# Nanobody design against a DUF3108 domain-containing protein

Target: MNSPKIVNDQSIQEKPSKYKLLSALTAGASIAAISALSMAAPSLASAKTIQPSNADYNFTIEDKYKGTATRTLNKSGNNWKYDVKARVAGVATASQSSAFTIAGNNVIPTQASTTYKLFGIGRTHNLNFNAGKKQVSSSYKGKTVNLSMAQQAFDDLSLEMQIRQDLLNGKFSGNYYMAKHDKVEKTPFKKSGNTKITVPAGTFDTVRVDRIHDDNSRSTSFWLAPSLDYLPVKVSQINDGKKMDLELTKVN

Starting nanobody (numbered sequentially, not by an antibody scheme): QVQLQESGGGLVQAGGSLRLSCAASGSNLPIIFMGWYRQAPGKQRELVAAIILDLVEKYANSVKGRFTISRDNAANTVYLQMNSLKPEDTAVYYCNVQYQKSPLTAYSYWGQGTQVTVSS

Here is the predicted structure of the unmutated complex.
């Protein structure tokens, strides 16, 4: 039986929590003061820099729905691009892109885009950063706002990169800011211990990093592997009662 | 082996209500999509309402505010509550259910259709 052509001019009415659930695949996490003892070590001559990588992931939603994701970090000269693509077959896609430069240990975002689609229809959030003017422009649902950033603010992926840079160089403070749709928001993180994690890609020693949320309905935890330049090997999130788990399957 | 049991169609006067039901059986795979399409004579089949990943409800503009989709996960059943029916809602309504085989593969199944006729 031939399937009829689907009419795609329909409006989208979406449950509020789905957007946050997909975006959490890339969210950074906060670090506790325990790293201050580690930072008493002698200063190294120069900052280490996260290297380009390509990684594949499986994820689950509610221990039931399965998807795949890829994370691709590339650079050309001093211009870095971090791309994440996630999908549930035939149903949903999410893509995130972050462009930034790195100066010493500092990640300096320039542009980010996040798109979520259900059956090919979706919404895009664009961020344009101007570090010189301490401003970020946020465009979402046809509305553009200009936000002041008294401190450097990040998109999800550039924040992950800054956290990974801080961990790599023993400089993690856990005090970060994110550019949201309509505001710049303090986004605290803490280290929550070390553990060995087994995922399809192998077994890794990890540092667990948790976002500190204002409410108990949300949790976000990252297990970051030093052997992979602190690439996440596992991410676990609960948002509005909906669980998502991400596990590394392959590093290319 | 997947079977879709549709019910709840019929004849109703304009302004009336109907509730469509579609019960899915025959697979233990996760259901990632449950939805209703409709096709009027001489028209293409169009999406009316769907539940996606048990997270998102999607509605056609022409039915928004009048139709409500819901799902009973224990019974693997999707419902379409149709209120304030209009003659232009007259169509054959089809249930579509999609199962996830793997992260990259989904299977799609269609019901036989149920007639909804709204008289003026």
């Amino acid at each position: 039986m031939n399937s009829p052509k689907i009419v795609n001019d329909q409006s989208i009415q979406e449950k509020p929590s789905k957007y946050k659930l997909l975006s959490a695949l890339t969210a950074g996490a906060s670090i506790a003061a325990i790293s201050a003892l580690s930072m008493a070590a002698p200063s190294l001559a120069s900052a280490k820099t996260i290297q380009p990588s390509n990684a594949d992931y499986n994820f689950t939603i509610e221990d039931k729905y399965k998807g795949t994701a890829t994370r691709t970090l590339n650079k050309s000269g001093n211009n870095w691009k971090y791309d994440v693509k996630a999908r549930v077959a035939g149903v949903a896609t999410a893509s995130q892109s972050s462009a930034f430069t790195i100066a010493g240990n500092n990640v300096i975002p320039t542009q980010a885009s996040t798109t979520y689609k259900l059956f090919g229809i979706g919404r895009t959030h664009n961020l344009n950063f101007n570090a010189g003017k301490k401003q970020v422009s946020s465009s979402y649902k046809g509305k553009t706002v200009n936000l002041s950033m008294a401190q450097q603010a990040f998109d999800d992926l550039s924040l992950e990169m800054q956290i990974r840079q801080d961990l790599l160089n023993g400089k993690f403070s856990g005090n970060y800011y994110m550019a949201k749709h309509d505001k710049v928001e303090k986004t605290p993180f803490k280290k929550s211990g070390n553990t060995k994690i087994t995922v399809p890609a192998g077994t890794f020693d990890t540092v667990r990093v948790d976002r500190i949320h204002d409410d108990n309905s949300r949790s976000t935890s990252f297990w970051l592997a030093p052997s992979l330049d602190y690439l996440p090997v596992k991410v676990s999130q609960i948002n509005d009662g909906k669980k998502m788990d991400l596990e590394l399957t392959k590093v290319n | 082996q997947v079977q879709l049991q549709e019910s709840g169609g019929g004849l109703v006067q304009a302004g009336g209500s109907l509730r469509l039901s579609c019960a899915a059986s025959g697979s233990n795979l996760p259901i990632i999509f449950m939805g209703w399409y409709r096709q009027a004579p001489g028209k293409q089949r169009e999406l009316v309402a769907a539940i996606i990943l048990d997270l998102v409800e999607k509605y056609a503009n022409s039915v928004k505010g009048r139709f409500t989709i819901s799902r009973d996960n224990a019974a693997n059943t999707v419902y379409l509550q149709m209120n304030s029916l209009k003659p232009e809602d007259t169509a054959v309504y089809y249930c579509n259910v999609q199962y996830q085989k793997s992260p990259l593969t989904a299977y799609s199944y269609w019901g036989q259709g149920t007639q909804v006729t709204v008289s003026s």

All structures and binding outcomes here are computed predictions, and none has been measured.

## Ile31Val + Phe33Tyr + Leu55Thr

Once these changes enter the starting design, our first reference, it becomes a weaker predicted binder. In CDR1, Ile31 only grazes target Tyr65 and Phe33 lies against target Phe119, while CDR2's Leu55 rests on target Lys242. The variant has no reliable pose, so its contacts cannot show which change hurts.

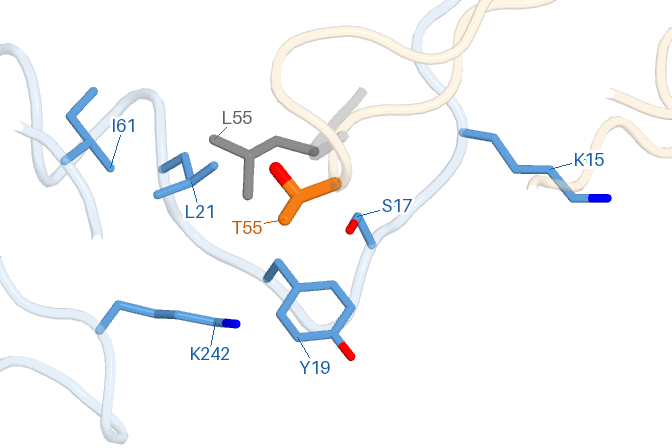
Leu55Thr near target Ile61 and Lys242, with the old side chain gray, the new one orange and target residues blue. Dashes in these pictures mark polar contacts in a single prediction; the discussion ignores those that don't recur across predictions.

## Leu53Phe

The model estimates that Leu53Phe leaves binding about the same. In CDR2, Leu53 touches target Tyr65 and Val91, and the larger ring adds Val88 and Ala92 on this hydrophobic patch. Binder Tyr37 and Val56 lose contacts elsewhere, which may cancel the benefit. The reference stays.

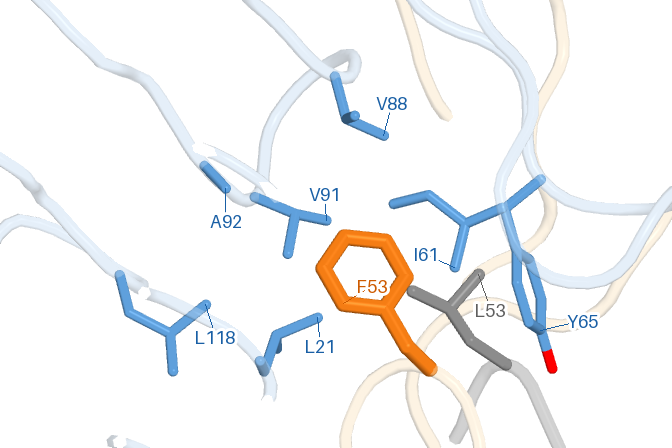
Leu53Phe among target Tyr65, Val88, Val91 and Ala92.

## Pro30Asn

The Pro30Asn variant's predicted affinity decreases. CDR1's Pro30 sits against target Lys64 and Tyr65, whereas the asparagine variant cannot be placed with confidence. A polar amide may suit the tyrosine ring and the lysine's carbon chain poorly.

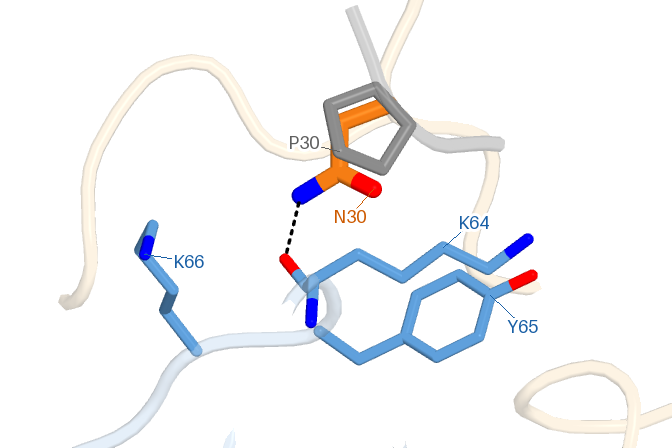
Pro30Asn beside target Lys64, Tyr65 and Lys66.

## Gln100Asp

For Gln100Asp, the computed verdict is a large loss. Gln100, in CDR3, lies against target Lys66 and hydrogen-bonds to its backbone. No dependable pose emerges with aspartate, which is shorter and has no side-chain hydrogen-bond donor. That bond probably matters more than an opposite charge near the lysine.

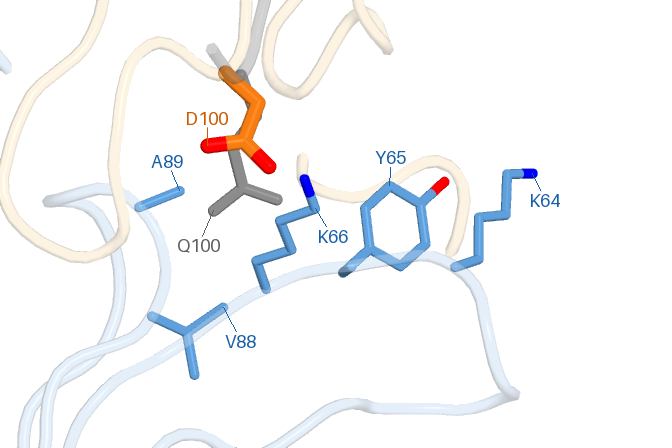
Gln100Asp near target Lys64, Tyr65 and Lys66.

## Ile32Tyr + Leu55Phe + Tyr59Gln

With these changes, the nanobody is expected to bind more weakly. CDR1's Ile32 contacts target Tyr65 and Val91, and in CDR2, Leu55 meets target Lys242 and Tyr59 meets target Gln13. The new rings may crowd sites that fit aliphatic side chains, but the pose is too uncertain to tell.

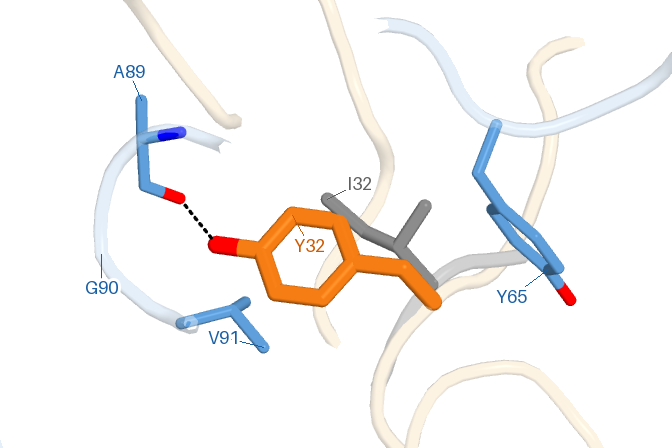
Ile32Tyr next to target Tyr65 and Val91.

## Leu53Ile

The model finds no clear change in binding with Leu53Ile. Isoleucine keeps target Tyr65 but gives up Val91, and binder Pro30 loses target Lys64. This CDR2 position appears to tolerate different hydrophobic shapes. The starting design remains the reference.

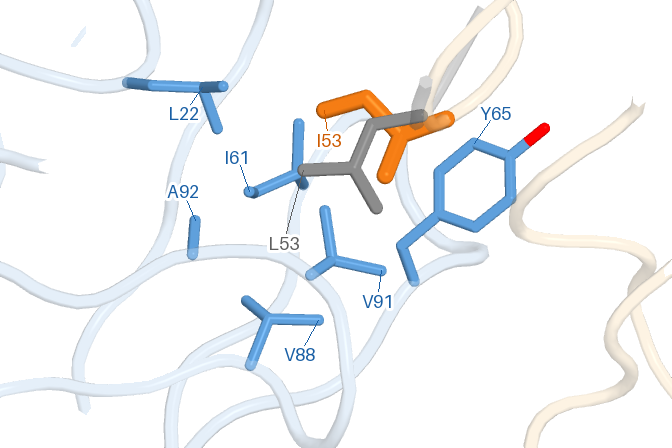
Leu53Ile near target Tyr65 and Val91.

## Val56Glu + Leu104Phe + Thr105Phe

This variant's modelled affinity falls. CDR2's Val56 touches target Glu14 and Leu118. In CDR3, Leu104 and Thr105 only brush target Ala89, with Leu104 also skimming Thr68. A carboxylate could be unwelcome beside an acid and a leucine, but without a trustworthy pose the cause stays open.

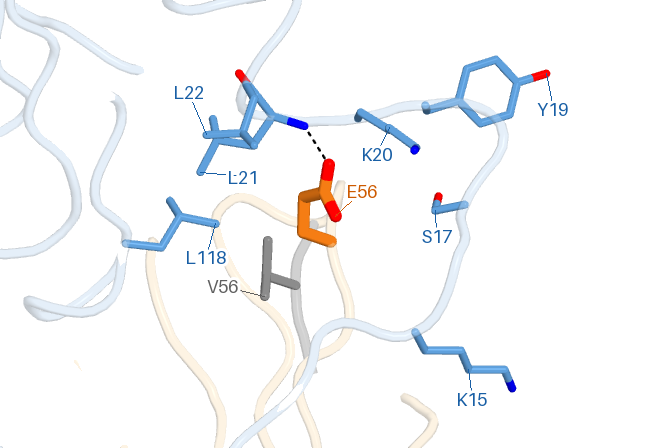
Val56Glu near target Lys15, Leu21 and Leu118.

## Leu53Met

The predicted verdict on Leu53Met is a gain, making it the new reference. Methionine keeps target Tyr65, trades Val91 for Val88 and adds a backbone hydrogen bond to Tyr65, while binder Val56 loses target Glu14. Phenylalanine also reaches Val88, so that contact alone is an unlikely explanation. The flexible, unbranched side chain may let CDR2 settle into the hydrogen bond.

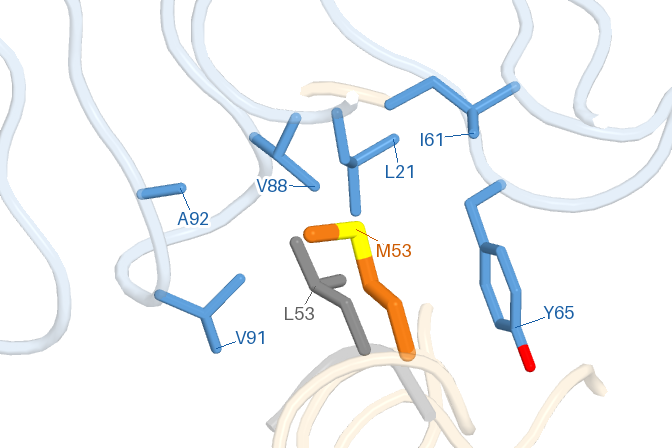
Leu53Met among target Ile61, Tyr65, Val88 and Val91.

## Pro30Thr + Gln98Arg + Pro103Gln

Adding these changes yields a tighter predicted binder, which becomes the reference. Thr30 preserves CDR1's contacts with target Lys64 and Tyr65, so proline is not essential there. In CDR3, Gln98 hardly reaches the target, but the longer, charged Arg98 forms a salt bridge with target Asp9, hydrogen-bonds to the Gly90 backbone and touches Val7 and Phe119. Gln103 stays against target Lys66, Gly67 and Thr68, exchanging proline's backbone bond to Ala89 for a hydrogen bond to Asn58.

The pose shifts too: binder Tyr37 bonds to target Asp9 and binder Met53 reaches target Ile61, while binder Arg45, Val56 and Glu57 lose contacts. The new polar bonds plausibly help, but no change is tested alone.

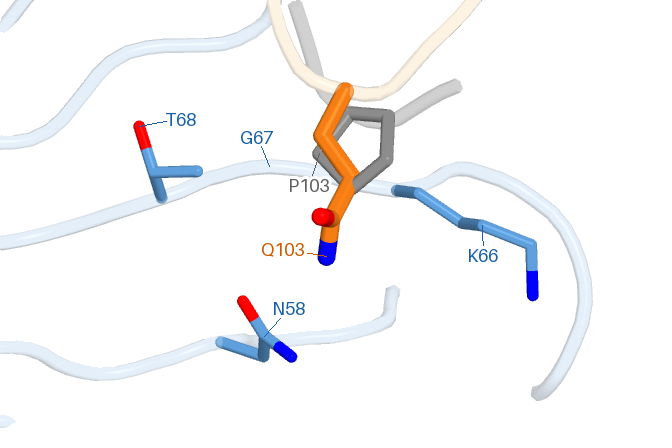
Pro103Gln alongside target Asn58, Lys66, Gly67 and Thr68.

## Ile52Thr + Ser108Trp + Tyr109Phe

The model estimates that this combination sharply diminishes binding. CDR2's Ile52 nestles against target Val91, Leu118 and Phe119, a nonpolar surface that the smaller, polar threonine only skims. In CDR3, Ser108 pairs backbones with target Lys5, and Tyr109 lies on target Asn2, Ser3 and Pro4. Neither replacement holds a lasting contact. The pose moves, and although binder Phe33 and Ala50 gain contacts, Thr30 and Ile32 lose some. Any of the changes could be responsible.

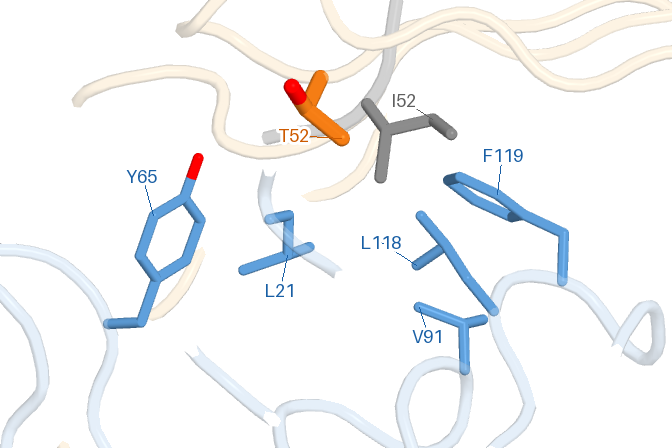
Ile52Thr facing target Val91, Leu118 and Phe119.

## Phe33Val + Glu57Thr

This variant's predicted affinity increases, and it takes over as the reference. Val33 maintains CDR1's contact with target Phe119. In CDR2, Thr57 gives up glutamate's salt bridge with target Lys15 and finds no steady partner.

In the shifted pose, binder Leu47 and Ala50 reach target Phe119 and binder Ala106 meets target Ala89, while binder Tyr37 and Asn61 lose hydrogen bonds to target Asp9 and Gln13. The smaller valine may let neighbors close around Phe119, though the two changes are not separated.

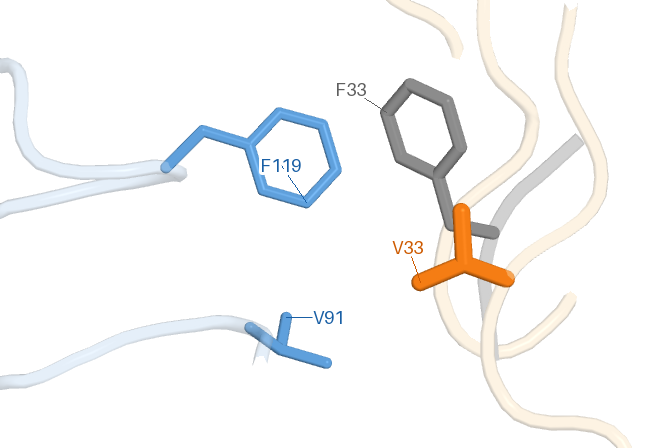
Phe33Val beside target Val91 and Phe119.

## Val56Phe + Tyr59His

The computed verdict on this CDR2 pair is neutral, so the reference stands. Val56 now touches target Lys18, and phenylalanine adds Leu21 and Leu118. Tyr59 has no stable partner, and histidine merely brushes target Gln13. Binder Leu47 and Ala50 lose target Phe119, possibly offsetting the ring's contacts.

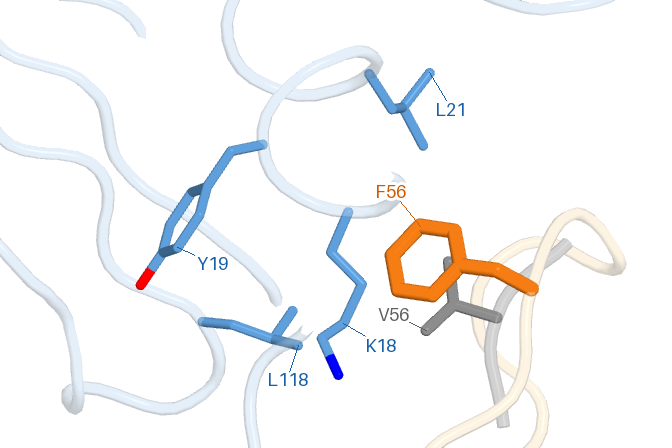
Val56Phe near target Lys18, Leu21 and Leu118.

## Val56Phe + Lys58Met

With this pair, the nanobody is predicted to bind neither more tightly nor more weakly. Phe56 extends from target Lys18 to Leu21, Leu22 and Leu118. Also in CDR2, Met58 keeps lysine's contact with target Leu118 and swaps Ile12 for Phe119. Binder Gln103 regains a bond to target Asn58, while binder Ala106 loses target Ala89. The extra hydrophobic contact brings no net benefit, and the pair is not kept.

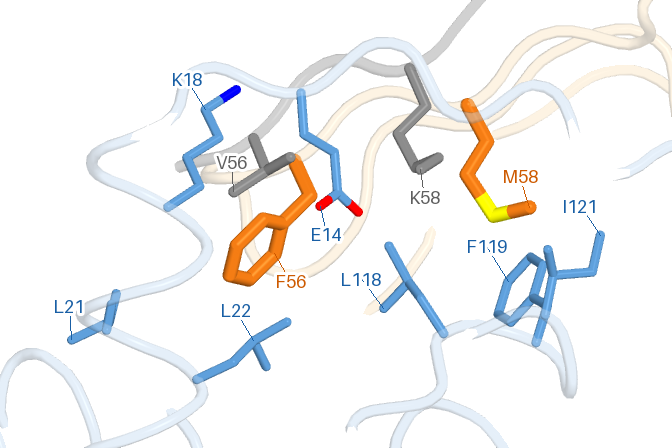
Val56Phe + Lys58Met near target Lys18, Leu21, Leu22, Leu118 and Phe119.

## Leu104Arg + Thr105Ile

The model estimates that these CDR3 changes leave binding much as it is. Arg104 rests on target Thr68 as leucine does, but lacks the backbone hydrogen bond to target Arg87. Ile105, like threonine, only grazes target Ala89. Neither finds a new partner, and the reference is retained.

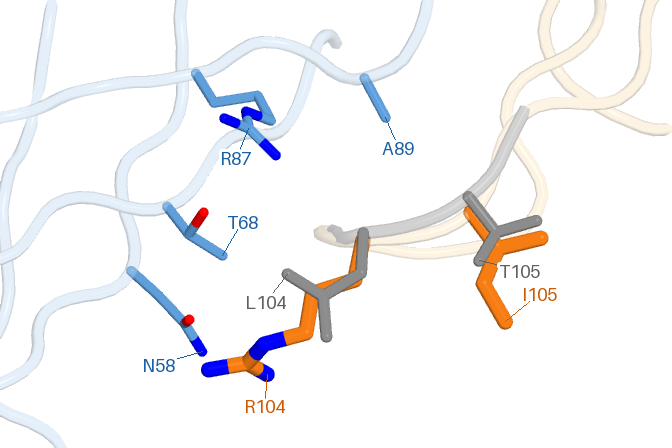
Leu104Arg + Thr105Ile near target Thr68, Arg87 and Ala89.

## The resulting design

The best design carries Pro30Thr + Phe33Val + Leu53Met + Glu57Thr + Gln98Arg + Pro103Gln. It is predicted to bind far better than the start, with moderate confidence in the modelled interface.

Final sequence: QVQLQESGGGLVQAGGSLRLSCAASGSNLTIIVMGWYRQAPGKQRELVAAIIMDLVTKYANSVKGRFTISRDNAANTVYLQMNSLKPEDTAVYYCNVRYQKSQLTAYSYWGQGTQVTVSS

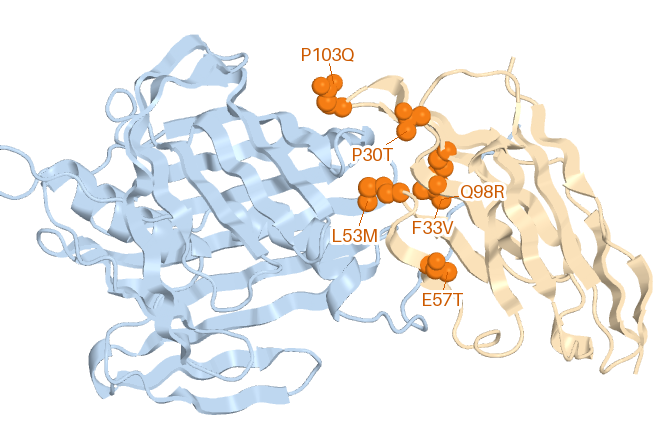
The whole final complex, with the target pale blue, the binder pale orange and side chains that differ from the start as orange spheres.

## What this target wants

The predictions favor nonpolar side chains on two target patches. Around Tyr65, Val88 and Val91, the binder supplies Ile32 and Met53, with methionine preferred over leucine, isoleucine or phenylalanine. Around Leu118 and Phe119, it supplies Ile52 and compact Val33, supported by Leu47 and Ala50.

In CDR3, the favored design uses long polar side chains: Gln100 bonds to the backbone of target Lys66, Arg98 bonds to that of target Gly90, and Gln103 lies along the target strand from Lys66 to Thr68. Support for Val33, Arg98 and Gln103 comes only from combined changes.

The predictions argue most directly against aspartate at binder position 100 and asparagine at 30, where proline or threonine fits. Grouped losses suggest caution with polar residues at 52 and 56 and with large rings at 32 and 108. Extra bulk at 56, 104 and 105 shows no predicted advantage in the combinations tried.